Mutating a nanobody against an archaeal HIT family protein

The starting design is a 117-residue nanobody (VHH) that sits against a HIT family protein from a Nitrososphaeria archaeon. Every structure here is a computed model of the pair, and every binding outcome is a prediction rather than a measurement.

Target: MVDCVFCRIAEGQEWAAVVWSDDEHIAFMDRYPVSRGHTLVTTKRHYRDLLEMDENAAGRLFSAVLRVAKAIQRALSPAGINVLQNNGSAAGQVIFHAHVHIIPRYGNPGGSIFRAGRLNVTEAELEEVAALIRKHL

Starting nanobody: QVQLQESGGGLVQPGGSLRLSCAASGSILSFLQMGWYRQAPGKQRELVAAITLGGSTVYADSVKGRFTISRDNAKNTVYLQMNSLKPEDTAVYYCTALAILGPDQYWGQGTQVTVSS

The two are predicted to dock like this:
């Protein structure tokens, strides 16, 4: 039995500010975002990380990432976007269910994603951003 | 085609209660999440409460302890029990549903709730 918060979100057992869902993927706002619009794209099937996935599944995941990233660009007009995927705790992975971060950057603060802090936001604020991104899918 | 129909709004005195209902009709869909937003004059539409297919709930801080969301998955219906209503709760309340498959989020046309002496 796997006790995984991302599995619970994908199955509707735990709330998230969901941006998009299909039969393989779910995208939702990061609970403690680096920036406004920081979104996670994850598989509904539990893979521990990218290295457990076959090439076709990984390809479909990145296609979902692209779709969501374009919606974020249209909705929020960021100056840039980081796409980040961590494998293993040594690389900063905390939740062991394969997921891709899409992190909009607005030029303040600039610099490395590895030095960025996290924001405290409410669920209502996350849902407002999710709703805006959803309009641009 | 999915349609969401709200009911149960109206005029109520401060301290009173209302129960909103929202039923999905048209096609048969499973919804990952259903919920309620509200929009007061001159303000942005804001989340009031949401409930997942499995019963996990979220509430705006301003309504915690006063409002209760529930859903009947067999009827594709979501309810909002609103107790201890305040003038600040005056708004148009919108039902929403997020499809379990596809990118679609559906919205009702809204029901007016007015809390006034």

Numbering is sequential along each chain, with no antibody scheme. In CDR1, Gln33 hydrogen-bonds to the backbone of target Ala16. In CDR2, Thr52 and Gly54 bond to the backbone of target Gly12, Ser56 bonds to that of target Trp15, and Val58 rests against target Trp15 and Glu123. Framework Tyr37 and Leu47 meet the target's helical Glu127 and Ala124, respectively. CDR3 follows the target strand from Trp20 to Asp22 and reaches target Arg134 through Leu98 and Gln105. Each mutant is built on and compared with the template, meaning the best design so far.

1. With p.Gly54Ile and p.Val58Ile in CDR2 and p.Pro103Leu in CDR3, predicted binding is far weaker than the template's. No reliable placement emerges, so the new contacts are unknown. Isoleucine may disturb the backbone bond from Gly54 to target Gly12, but this mutant cannot separate the three mutations.

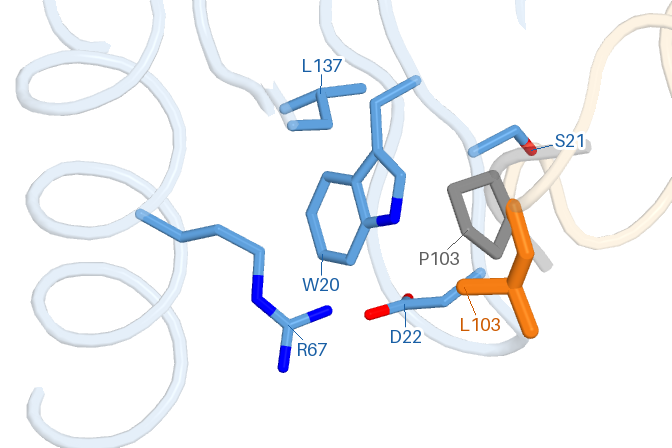
The p.Pro103Leu mutation is overlaid on the template's pose, with the old side chain gray, the new one orange, and target Trp20, Ser21, Asp22, Arg67 and Leu137 blue. The close-ups each come from a single predicted structure, whose polar contacts are dashed; the discussion ignores those that don't recur across predictions.

2. Applied to the template, p.Gln33Asn is predicted to strongly disfavor binding. The docking becomes uncertain. Asparagine keeps the amide but is one carbon shorter, so it may fail to reach the backbone of target Ala16.

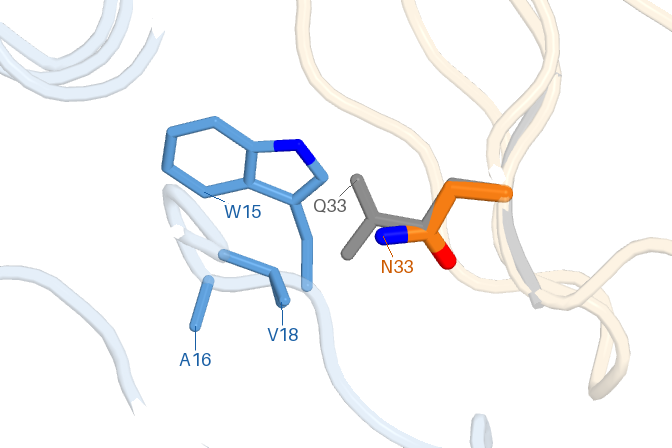
Here p.Gln33Asn is overlaid on the template's pose near target Trp15, Ala16 and Val18.

3. With p.Leu32Asn, p.Leu53Phe and p.Gly102Asn, one in each CDR, predicted engagement fades. Both leucines only graze the target around Gly12, while binder Gly102 pairs backbone to backbone with target Ser21. The mutant has no dependable pose, leaving the cause open.

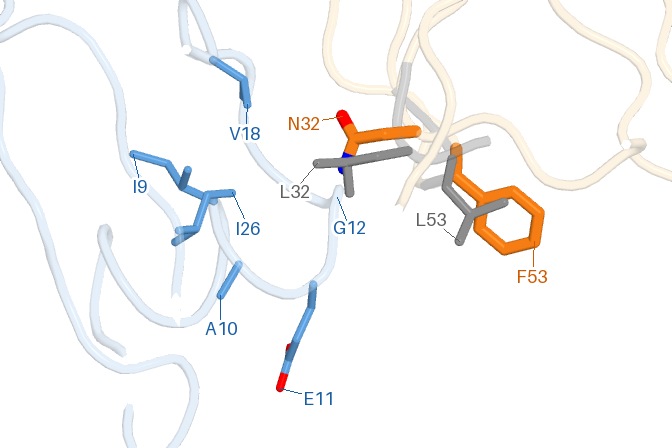
The p.Leu32Asn and p.Leu53Phe mutations appear with target Ile9 to Gly12, Val18 and Ile26.

4. After p.Gly102Met, predicted affinity is much lower. The model no longer settles on a binding mode. The original bond to target Ser21 needs no side chain, and methionine may be awkward to accommodate beside it, though that need not apply to every larger residue.

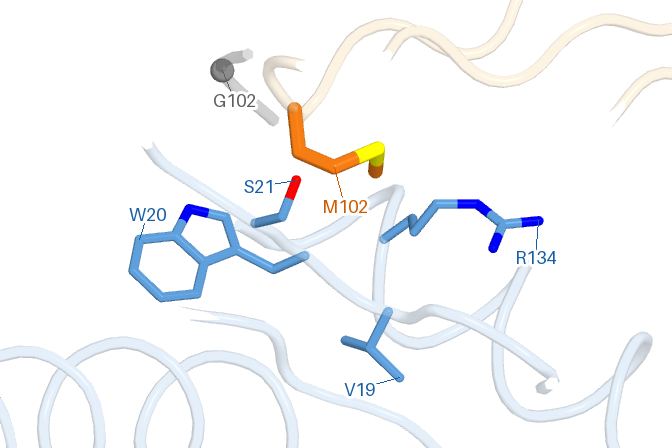
The p.Gly102Met site is shown with target Val19, Trp20, Ser21 and Arg134.

5. Set against the template, p.Val58Glu gives far inferior predicted binding. Its placement is unresolved, but the chemistry suggests a reason. Valine offers a nonpolar surface to target Trp15 and Glu123, whereas glutamate would bring one negative charge up to another.

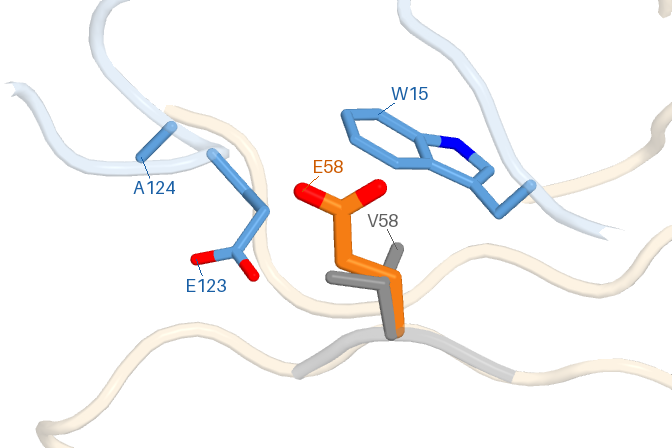
Here p.Val58Glu is overlaid on the template's pose beside target Trp15, Glu123 and Ala124.

6. With p.Leu32Met, p.Leu53Met and p.Gly102Arg, modelled binding is about as strong as the template's. The methionines settle against target Val18 and Gly12, respectively. Binder Pro103 gains contact with target Ser21, while Thr52 loses its packing against target Gly12. Arg102 keeps the backbone bond to target Ser21, so glycine is not essential in this combination. The template stays.

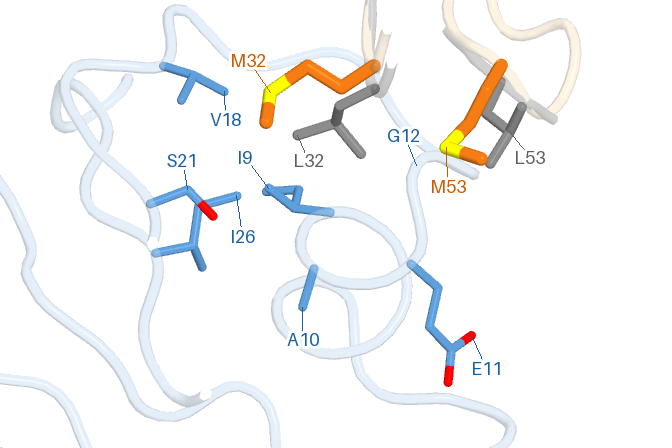
The p.Leu32Met and p.Leu53Met mutations appear with target Gly12, Val18, Ser21 and Ile26.

7. Combining p.Gln33Asn, p.Leu53Ile and p.Gln105Glu is predicted to disfavor binding. No trustworthy pose results. The two glutamines supply hydrogen bonds to target Ala16 and Arg134 in the template, and disturbing either could contribute.

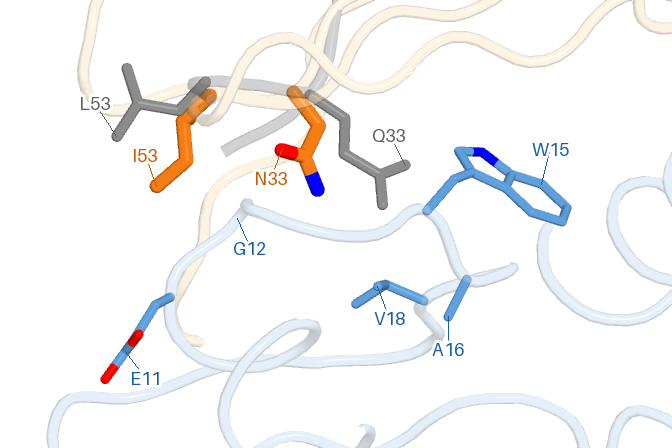
Here p.Gln33Asn and p.Leu53Ile are overlaid on the template's pose near target Gly12, Trp15 and Ala16.

8. With p.Pro103Leu alone, predicted engagement fades sharply. Proline lies against target Trp20, and the longer, branched leucine may not fit there, although the complex is too uncertain to confirm it. This mutation could be enough to explain the first mutant.

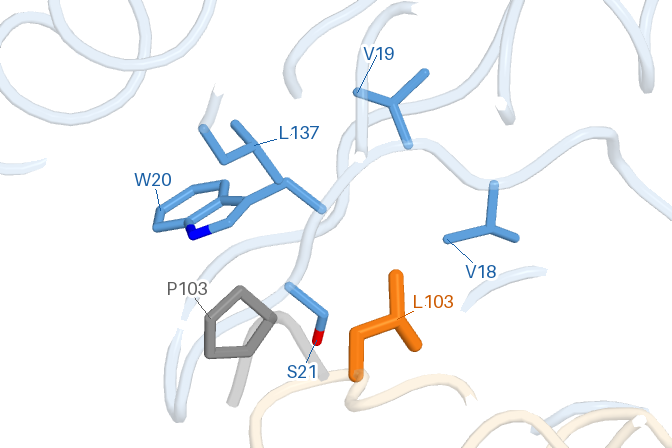
The p.Pro103Leu site is shown with target Val18 to Ser21 and Leu137.

9. After p.Thr52Ser and p.Gly54Asn in CDR2 and p.Leu101Tyr in CDR3, expected affinity is much lower. Serine drops a methyl group beside target Gly12 and Trp15, asparagine restricts a backbone that bonds to target Gly12, and tyrosine adds bulk by target Asp22 and Asp23. With no clear docking, any of these could be responsible.

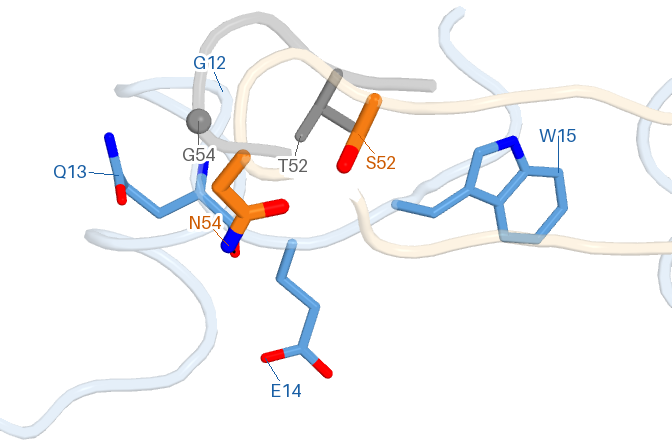
The p.Thr52Ser and p.Gly54Asn mutations appear with target Gly12 to Trp15.

10. Set against the template, p.Pro103Ser gives far superior predicted binding. Serine keeps the contact with target Trp20 and adds target Arg134 and Leu137. Since leucine fares badly here, removing proline is not enough; a small residue probably lets CDR3 settle closer. This mutant becomes the template.

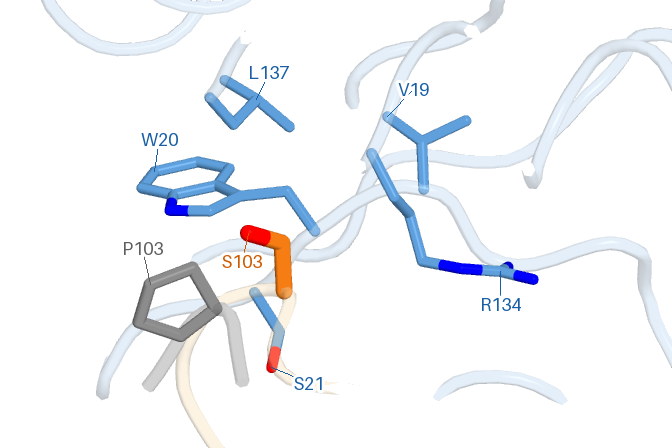
The p.Pro103Ser site is shown with target Trp20, Arg134 and Leu137.

11. With p.Gln33Asn, p.Leu53Ile and p.Gln105Glu on the new template, predicted binding is far weaker. Binder Gln33 bonds to both Trp15 and Ala16 of the target in this template, so shortening it may cost more. Once again, this combination cannot be placed reliably.

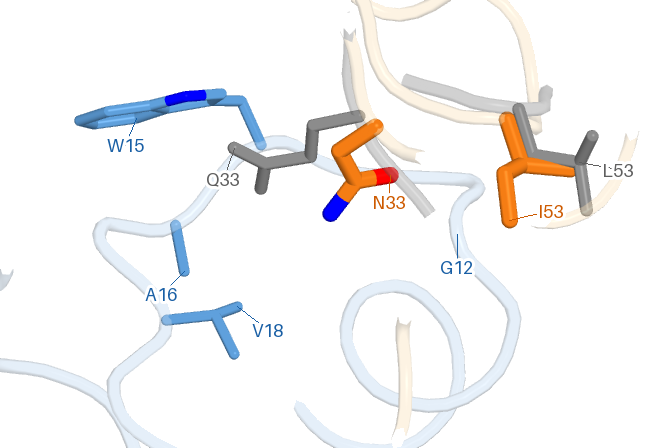
Here p.Gln33Asn and p.Leu53Ile are overlaid on the template's pose near target Gly12, Trp15, Ala16 and Val18.

12. Applied alone, p.Gln105Glu is predicted to strongly disfavor binding. Glutamine hydrogen-bonds to target Arg134, so you might expect glutamate to form a salt bridge, yet no convincing pose appears. Repulsion from nearby target Glu127 is one possibility, but the contacts do not settle it.

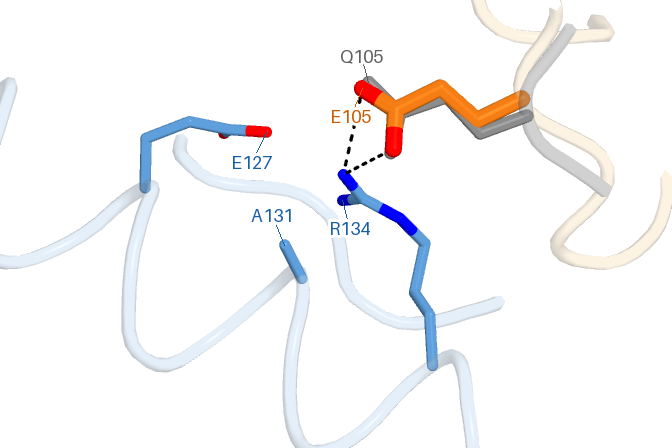
The p.Gln105Glu site is shown with target Glu127, Ala131 and Arg134.

13. With p.Leu32Met, p.Leu98Phe and p.Leu101Gln, predicted engagement fades sharply. Binder residue 32 shifts from target Val18 to Ile26, and Phe98 adds target Trp20 to its Val18 and Arg134 contacts. However, Gln101 lets go of target Asp22, and Ser103 loses target Arg134. The ring may crowd CDR3, though its effect is not isolated.

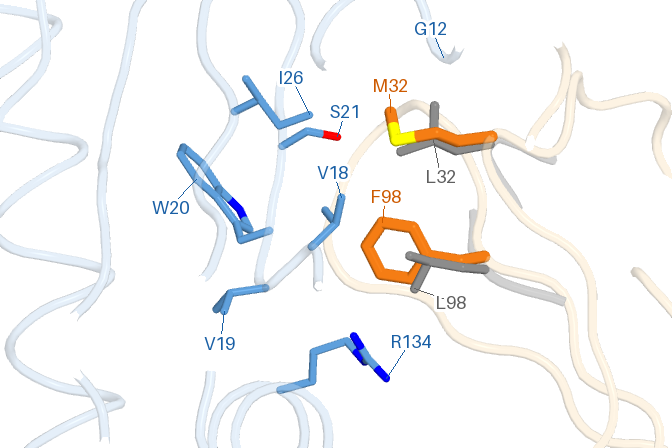
The p.Leu98Phe and p.Leu32Met mutations appear with target Val18, Trp20, Ile26 and Arg134.

14. After p.Leu32Asn in CDR1 and p.Gly55Lys and p.Ser56Gly in CDR2, predicted affinity is higher. The contacts do not explain why. Asn32 only brushes target Val18, Lys55 stays marginal at target Gly12, and Gly56 gives up serine's contact with target Glu14 and bond to target Trp15. Framework Asp61 even ends up near the like-charged target Glu123. All three mutations carry into the new template.

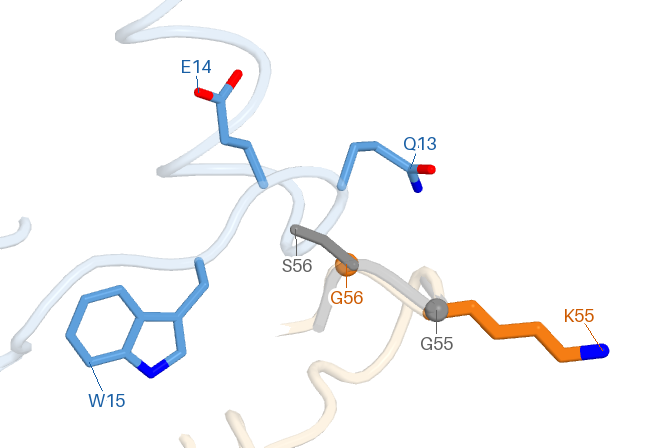
The p.Ser56Gly and p.Gly55Lys mutations appear with target Gln13, Glu14 and Trp15.

15. Set against the template, p.Leu53Ile gives practically indistinguishable predicted binding. Isoleucine sits more snugly against target Gly12 than leucine does, but this swap between similar nonpolar residues seems to matter little. Leucine stays.

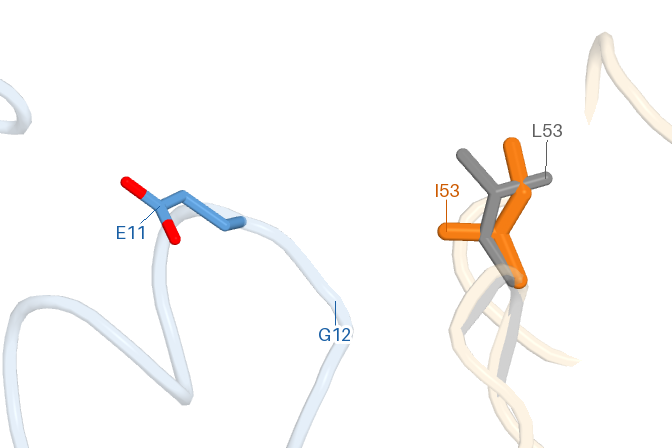
The p.Leu53Ile site is shown with target Glu11 and Gly12.

16. With the reversion p.Gly56Ser, predicted binding is weaker than the template's. Serine regains target Glu14 and the bond to the Trp15 backbone, and binder Asp61 is no longer close to target Glu123. Meanwhile, binder Gln33 loses its bond to target Ala16. This isolates glycine as helpful in this background, perhaps because it permits a better overall seating. Gly56 stays.

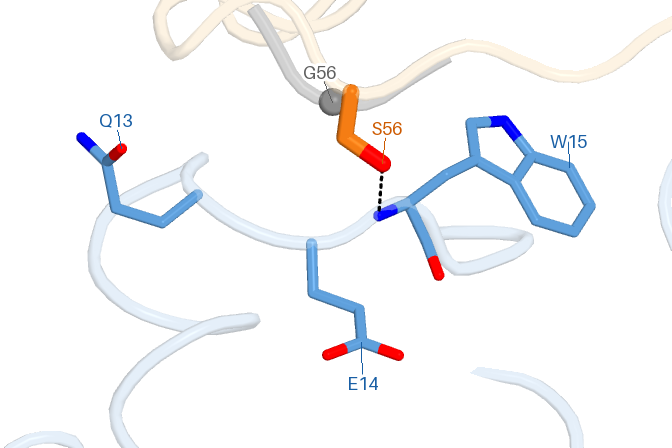
The p.Gly56Ser site is shown with target Gln13, Glu14 and Trp15.

The best design is mutant 14, carrying p.Leu32Asn, p.Gly55Lys, p.Ser56Gly and p.Pro103Ser. It has a confidently modelled interface and is predicted to bind far better than the starting design.

Final nanobody: QVQLQESGGGLVQPGGSLRLSCAASGSILSFNQMGWYRQAPGKQRELVAAITLGKGTVYADSVKGRFTISRDNAKNTVYLQMNSLKPEDTAVYYCTALAILGSDQYWGQGTQVTVSS

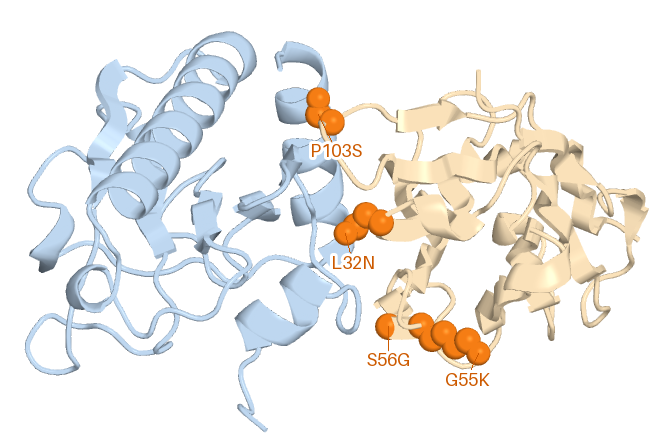
The whole final complex shows the target in pale blue and the binder in pale orange, with side chains that differ from the start as orange spheres.

For this target, the predictions favor a binder that hydrogen-bonds to exposed backbone. Along the target's Gly12 to Ala16 loop, that means a full-length Gln33 together with Thr52 and Gly54, supported by glycine at 56. Along the target strand, it means a backbone bond from binder position 102 to Ser21, with leucines retained at 98 and 101. Near target Arg134, a small serine at 103 and a neutral glutamine at 105 are preferred. Binder Tyr37, Leu47 and the nonpolar Val58 cover the target's helical Glu123, Ala124 and Glu127, while binder positions 32 and 53 tolerate some variation.

The predictions argue against shortening Gln33 to asparagine, placing glutamate at 58 or 105, and using methionine at 102 or leucine at 103. They also caution against adding a local contact when it costs an existing hydrogen bond elsewhere.